# Reading a nanobody interface on SecB

The surface this nanobody covers pairs the exposed edge of a β-strand with a neighboring helical stretch and nearby loops, mixing hydrophobic patches with acidic side chains. It belongs to SecB, a protein-export chaperone from Yersiniaceae. Nothing here has been assayed: all structures and effects on binding are a model's predictions.

Target sequence: MEFDLIDIEVKSLHLTKETQAKDKKPQYQLNLQSTMDFNKHDSRSFRLNVSTVMTGNNGFDLQVEQIFYFIFKKDVTLEKAQEIILAASTESIIYPYVRTYIVNLLTMSGFPQVHIPLMLFNK

Starting nanobody: QVQLQESGGGLVQAGGSLRLSCAASGRTGSLKAIGWFRQAPGKEREFVTAINTDINFINYADSVKGRFTISRDNAKNTAYLQMNSLKPEDTAVYYCAGRDPSDGIGPKDMDYWGQGTQVTVSS

Here is the predicted structure of the unmutated complex.
Amino acid sequence: MEFDLIDIEVKSLHLTKETQAKDKKPQYQLNLQSTMDFNKHDSRSFRLNVSTVMTGNNGFDLQVEQIFYFIFKKDVTLEKAQEIILAASTESIIYPYVRTYIVNLLTMSGFPQVHIPLMLFNK
Amino acid sequence: QVQLQESGGGLVQAGGSLRLSCAASGRTGSLKAIGWFRQAPGKEREFVTAINTDINFINYADSVKGRFTISRDNAKNTAYLQMNSLKPEDTAVYYCAGRDPSDGIGPKDMDYWGQGTQVTVSS
Repeated sequence: MEFDLIDIEVKSLHLTKETQAKDKKPQYQLNLQSTMDFNKHDSRSFRLNVSTVMTGNNGFDLQVEQIFYFIFKKDVTLEKAQEIILAASTESIIYPYVRTYIVNLLTMSGFPQVHIPLMLFNK
Repeated sequence: QVQLQESGGGLVQAGGSLRLSCAASGRTGSLKAIGWFRQAPGKEREFVTAINTDINFINYADSVKGRFTISRDNAKNTAYLQMNSLKPEDTAVYYCAGRDPSDGIGPKDMDYWGQGTQVTVSS
């Protein structure tokens, strides 16, 4: 891999408890969005701004904004950096960290652990 | 084999909105990602956004974050690009693209391309 993940930052976290006790079958929707942010001042670094939204009848709404920081192992041009990042399966890199954060957060917040699948494409 | 056909392009004033559609036909079940690229006159084709078909994971270029939204309708085998707050800099031919078993979401990783639809944003 031409780059390393060097840090993860939680930029914002919004967790709101919903008042509902009638429905006993928890259902949720999980949506992840990533924005690629290339550093014009240092083409060896780039970041992914990851927004995760989880909603449903689970008794909560969750929104997390995370920043994933990466550094290339060697000097690259901005054009080559973009080519490399677009060719990479960055979702496979960041998803385990996002999943682990959310599972731990919900557990520590007193919500029943919901199943969040391991993301393996074609599996 | 998969065929992709874009529609919905046109002329719009700055600040306006357009919605592009990409209809997929053929062996659409093999697609792992669907995305949008654009090419302005005299420029290289650039990444705009892509959505993974296995999970709801979306990537955006930084230049369109907050203004453009990708979505899809699995029943119609159609992907959409909602473009809001359009700027003259968004003027380009917009291409729908699909990825079969390859990894990545760059232009070299796409297996299928549509013919393109012109979007012109006037001042």

Numbering is sequential along each chain, not an antibody scheme. Each mutant is built on, and compared with, the best design so far, called the baseline.

## I55T

What happens when the binder's Ile55, in CDR2, becomes threonine? The result is a large predicted gain, and this mutant becomes the baseline.

Isoleucine lies against the target's Met119 and Phe121. Threonine keeps Phe121, meets Leu120 and hydrogen-bonds to Glu91. A small branched side chain with a hydroxyl seems to suit this boundary between greasy and acidic surface. The gain comes even though binder Asn56 and Gly106 lose hydrogen bonds and binder Lys65 approaches the like-charged target Lys11.

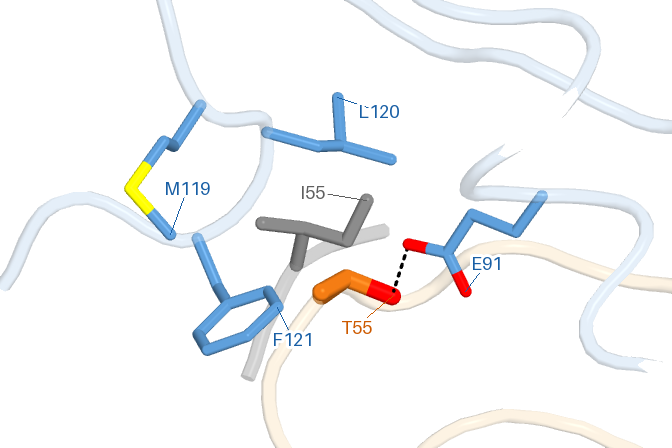
I55T near target Glu91, Met119, Leu120 and Phe121, with the old side chain gray, the new one orange and target residues blue. In every panel, a dashed line is a polar contact in that particular model; only those that persist from model to model count as bonds in the text.

## N59H/G106R

What about histidine for Asn59 in CDR2, together with arginine for Gly106 in CDR3? The pair is predicted to be harmless but no real help, so the baseline stays.

His59 retains contact with target Met36 and adds hydrogen bonds to Ser34 and Glu91. Arg106 reaches target Glu83, Leu86 and Ala87, where glycine only grazes Leu86. Meanwhile, binder Asp62 and Lys108 lose packing against target Thr35 and Glu83, respectively. Gains and losses may cancel.

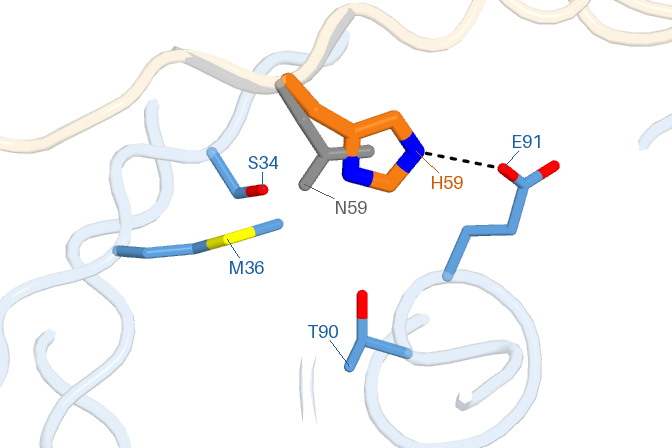
N59H with target Ser34, Met36, Thr90 and Glu91.

## F57S

How does serine fare in place of Phe57 in CDR2? It is predicted to be very harmful and is set aside.

The phenyl ring spans target Leu32 and Ser34 on the strand and Glu91 and Ile94 on the helix. Serine holds no lasting contact, and the nanobody docks differently. The ring probably anchors the pose by bridging these two elements.

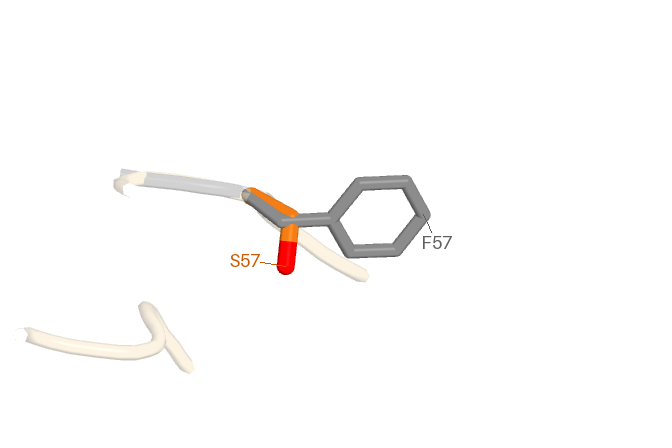
F57S, with the old binder laid onto the new pose and no target residue near enough to draw.

## A33R/F57Y

Suppose Ala33 in CDR1 becomes arginine and Phe57 becomes tyrosine: what follows? This mutant outperforms the baseline in silico and takes its place, carrying I55T along.

Tyr57 keeps the ring's contacts, extends them to target Gln33 and Thr90, and hydrogen-bonds to Ser34 and Thr90. Binder Asn59 gains bonds to those same two residues. Arg33 just brushes target Glu91, whereas alanine has no stable contact. The polar network around the tyrosine is a plausible explanation, but neither replacement is tested alone.

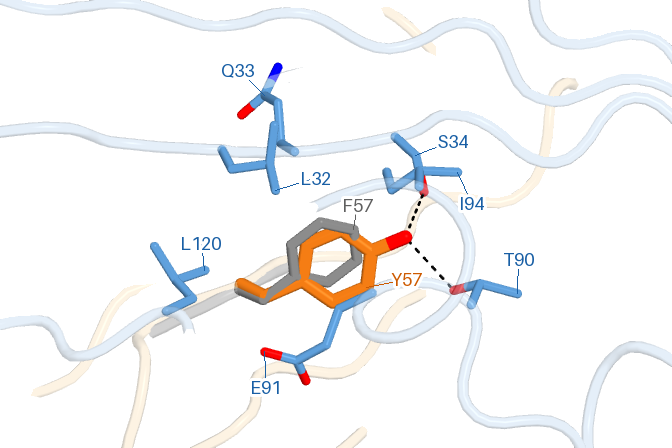
F57Y among target Leu32, Gln33, Ser34, Thr90, Glu91 and Ile94.

## Y57F/G106S

Where does returning Tyr57 to phenylalanine, with serine at CDR3 position 106, leave us? The combination is computed to be unfavorable, and the baseline stands.

Without the hydroxyl, residue 57 loses its bonds to target Ser34 and Thr90, and binder Asn59 also lets go of Thr90. Ser106 touches target Leu86 more fully than glycine, and binder Asp103 bonds to target Ser89. These additions apparently fall short, though either replacement could contribute to the loss.

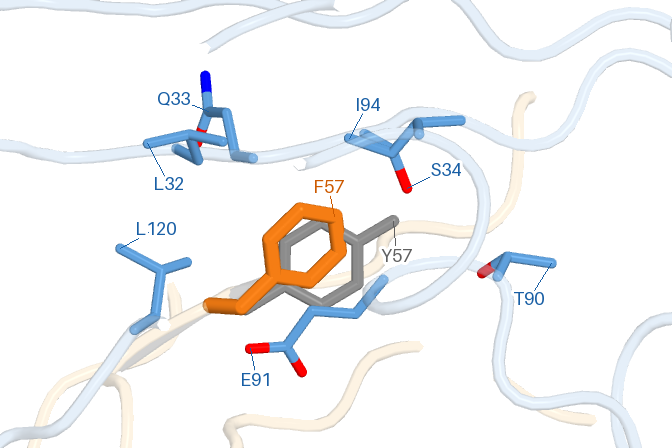
Y57F beside target Leu32, Ser34, Thr90, Glu91 and Ile94.

## Y57L/K108L

What if leucine replaces both Tyr57 in CDR2 and Lys108 in CDR3? This is a large predicted loss, and neither is kept.

No reliable docking emerges, so we can reason only from what is removed. Leucine offers neither tyrosine's ring and hydroxyl nor the charge that lets Lys108 form a salt bridge with target Glu83. Either omission might matter.

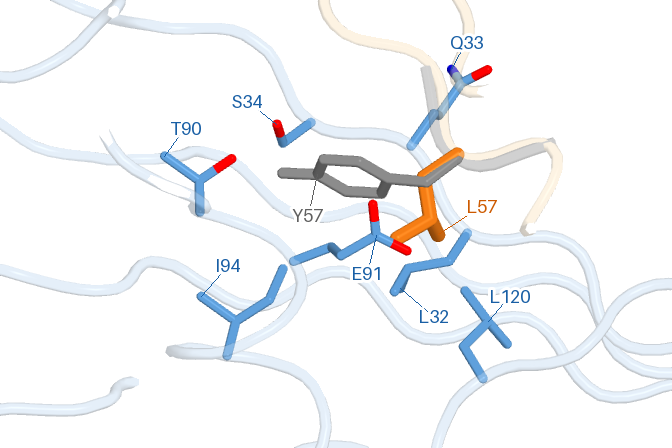
Y57L laid onto the earlier design's pose, near target Leu32, Ser34, Thr90 and Ile94.

## G106L

How does leucine alone do at the binder's Gly106? It underperforms badly in silico and is dropped.

Glycine only skims target Leu86, and the mutant's placement is too uncertain to read contacts from. CDR3 may depend on glycine's backbone freedom. Size alone is a poor explanation, since arginine is tolerated here alongside N59H on an earlier baseline.

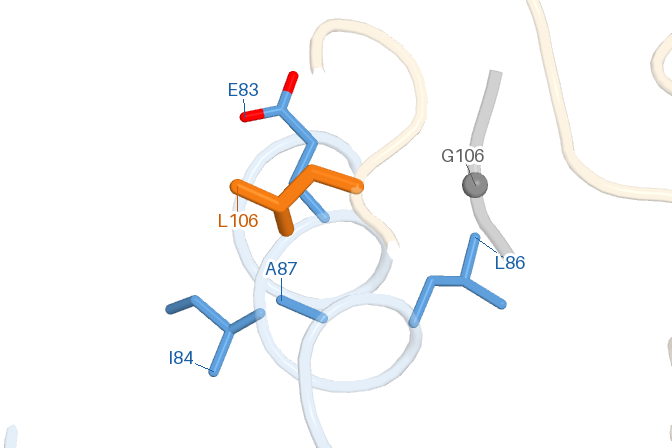
G106L near target Glu83, Ile84, Leu86 and Ala87.

## T55Y

What comes of exchanging Thr55 in CDR2 for tyrosine? The mutant is predicted to bind far more weakly, so threonine stays.

Threonine bonds to target Glu91 while nestling against Leu120; with tyrosine, the model finds no convincing arrangement. Both carry a hydroxyl, but tyrosine holds it at the end of a long, rigid ring, which probably cannot reproduce that short-range fit.

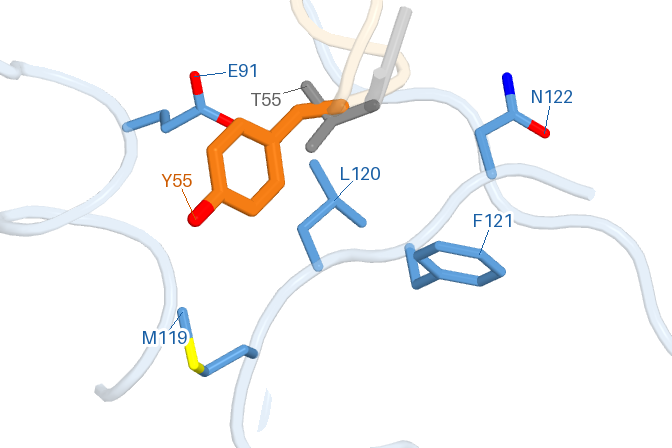
T55Y laid onto the earlier design's pose, near target Glu91, Leu120, Phe121 and Asn122.

## T55I/G106S

And if Thr55 reverts to isoleucine while Gly106 becomes serine? The pair is computed to be strongly unfavorable and is discarded.

The complex is too uncertain to assign new contacts. Isoleucine cannot make threonine's hydrogen bond to target Glu91, and serine restricts the CDR3 backbone beside target Leu86. This mutant cannot separate those possible costs.

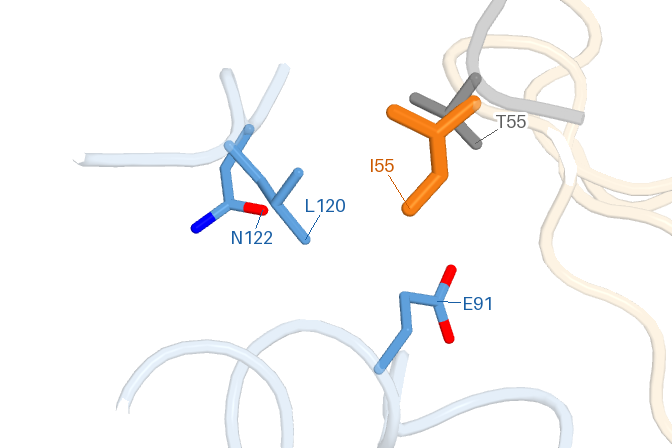
T55I near target Glu91, Leu120 and Asn122.

## I58F

What does phenylalanine do in place of Ile58 in CDR2? It brings a steep predicted loss, leaving the baseline as it is.

Ile58 uses its backbone to hydrogen-bond with target Leu32 and Ser34, pairing strand to strand. The mutant has no dependable pose. Phenylalanine has the same backbone groups, so its bulk may disturb the pairing indirectly, though the contacts do not show how.

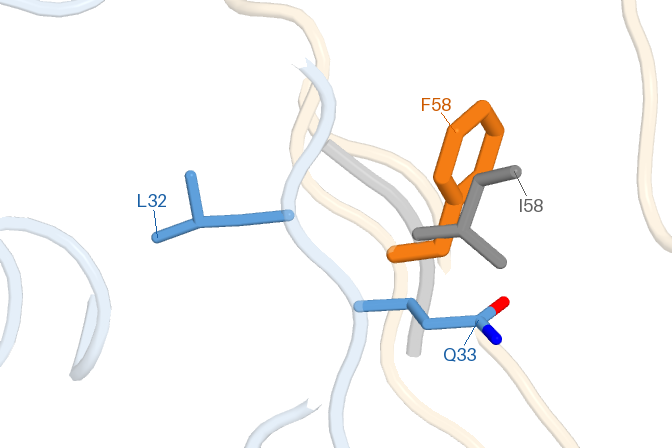
I58F beside target Leu32 and Gln33.

## G104Y

What is the effect of tyrosine at Gly104 in CDR3? It is predicted to be severely harmful and is not adopted.

Glycine lightly touches target Leu86 and Ala87, and the mutant cannot be placed with confidence. A ring might crowd this surface or reshape the loop next to binder Ile105, which bonds to the target's backbone at Leu86.

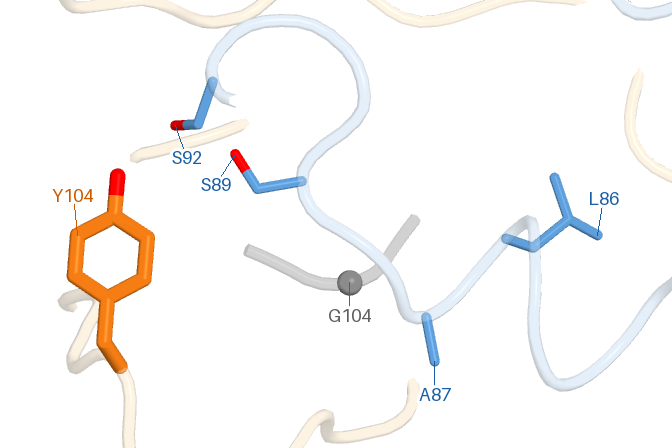
G104Y laid onto the earlier design's pose, near target Leu86, Ala87, Ser89 and Ser92.

## G106S

How does serine at the binder's position 106 behave on its own? It falls far below the baseline in silico, so glycine remains.

Serine turns a glancing touch on target Leu86 into packing and a backbone hydrogen bond, while binder Asp62 loses contact with target Asp37. These contacts do not explain the drop. They do warn us against blaming Y57F or T55I for the earlier losses in which G106S takes part.

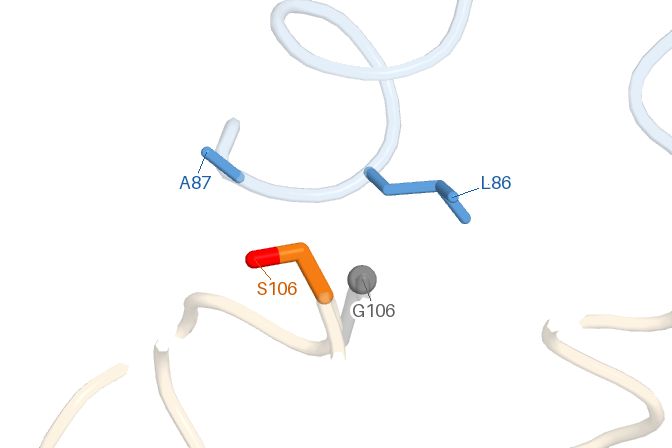
G106S beside target Leu86 and Ala87.

## R33K/D54P

What happens with lysine for Arg33 in CDR1 and proline for Asp54 in CDR2? Together they are computed to be highly unfavorable, and both are left behind.

The original residues only graze the target, Arg33 at Glu91 and Asp54 at Asn122, yet the mutant yields no trustworthy complex. Lysine preserves the charge, while proline constrains the backbone beside binder Thr55. A distorted loop is plausible but unproven.

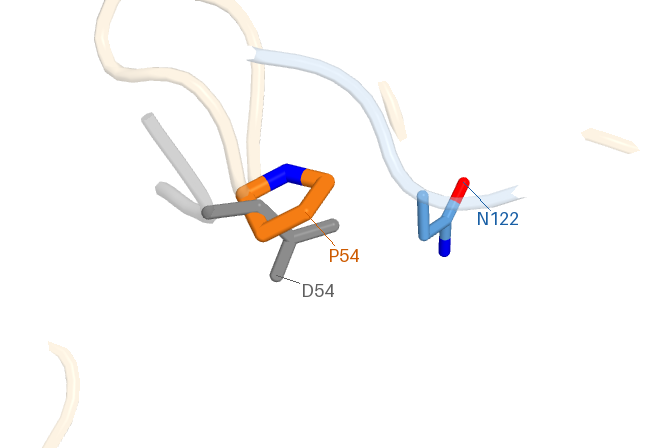
D54P near target Asn122.

## T55I/Y57F

What if CDR2 positions 55 and 57 both return to their starting residues, with Arg33 retained? The mutant is predicted to bind much more weakly, and the baseline holds.

Ile55 gives up target Glu91 and lies against Tyr95, Pro117 and Leu120. Phe57 keeps much of its packing but loses its bonds to target Ser34 and Thr90. Binder Asn52, Asn59 and Tyr60 lose bonds to target Glu91, Thr90 and Met36, respectively. New contacts around target Leu120 and Phe121 apparently cannot replace that network.

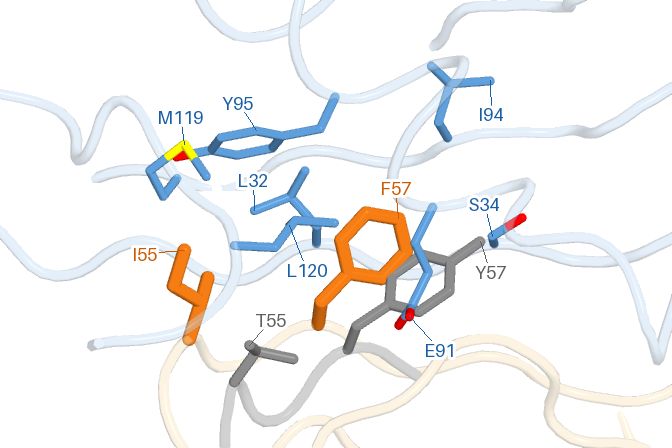
T55I/Y57F with target Leu32, Ser34, Glu91, Ile94, Tyr95 and Leu120.

## Y57F/I105V

How does phenylalanine at 57 fare with valine for Ile105 in CDR3? This mutant underperforms in silico and is not carried forward.

Val105 preserves isoleucine's packing and backbone bond with target Leu86. Phe57 keeps target Leu32, Glu91 and Ile94 but loses Gln33, Ser34 and Thr90. The contacts point toward the missing hydroxyl, although valine's effect is not isolated.

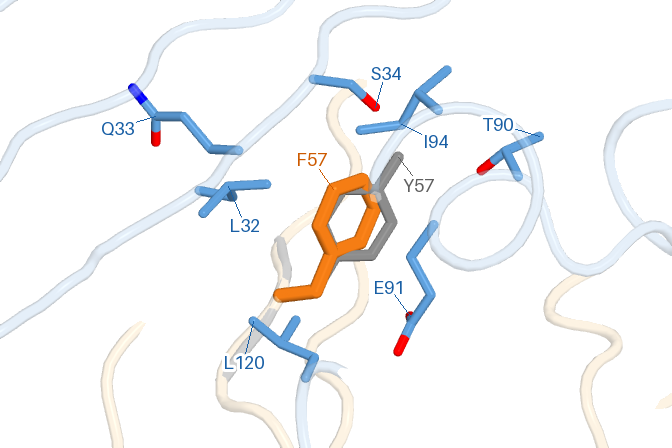
Y57F near target Leu32, Gln33, Ser34, Thr90, Glu91 and Ile94.

## Y57H/I58S

What about histidine for Tyr57 and serine for its CDR2 neighbor Ile58? The result is a predicted loss, so the baseline is unchanged.

Ser58 maintains the backbone pairing with target Leu32 and Ser34. His57 bonds to target Ser34 and Glu91 but no longer reaches Thr90 or Ile94, and binder Asn59 loses its bonds to Ser34 and Thr90. The smaller ring may bridge strand and helix less well, though serine could share the blame.

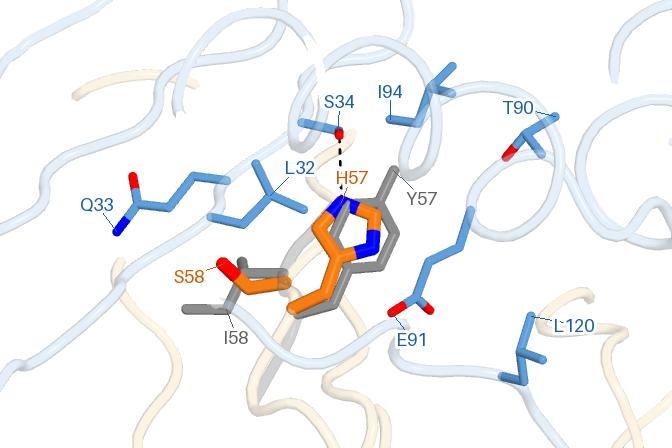
Y57H/I58S with target Leu32, Gln33, Ser34, Thr90, Glu91 and Ile94.

## What the predictions favor

The best design is A33R/I55T/F57Y. It far outperforms the starting nanobody in silico, and its interface is confidently modelled.

Final sequence: QVQLQESGGGLVQAGGSLRLSCAASGRTGSLKRIGWFRQAPGKEREFVTAINTDTNYINYADSVKGRFTISRDNAKNTAYLQMNSLKPEDTAVYYCAGRDPSDGIGPKDMDYWGQGTQVTVSS

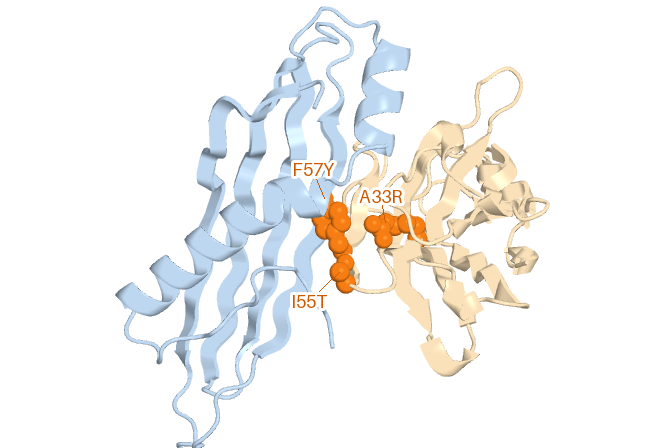
The final complex, with the target pale blue, the binder pale orange and side chains that differ from the start as orange spheres.

The predictions favor a binder that pairs with the target's strand at Leu32, Ser34 and Met36, here through the backbones of Ile58 and Tyr60. Binder position 57 appears to need a large ring bridging to the helix, preferably tyrosine, which joins Asn59 in bonding to target Ser34 and Thr90. Position 55 suits the small, polar threonine, which shares target Glu91 with binder Asn52. Arg33 accompanies a predicted gain, but its own contribution is unresolved.

In CDR3, the favored design holds target Leu86 with the hydrophobic Ile105 and meets target Glu83 with the positive Lys108, keeping glycine at 104 and 106. The predictions argue against serine at 57, isoleucine or tyrosine at 55, phenylalanine at 58, tyrosine at 104, and leucine or serine at 106, even when a replacement appears to add contacts.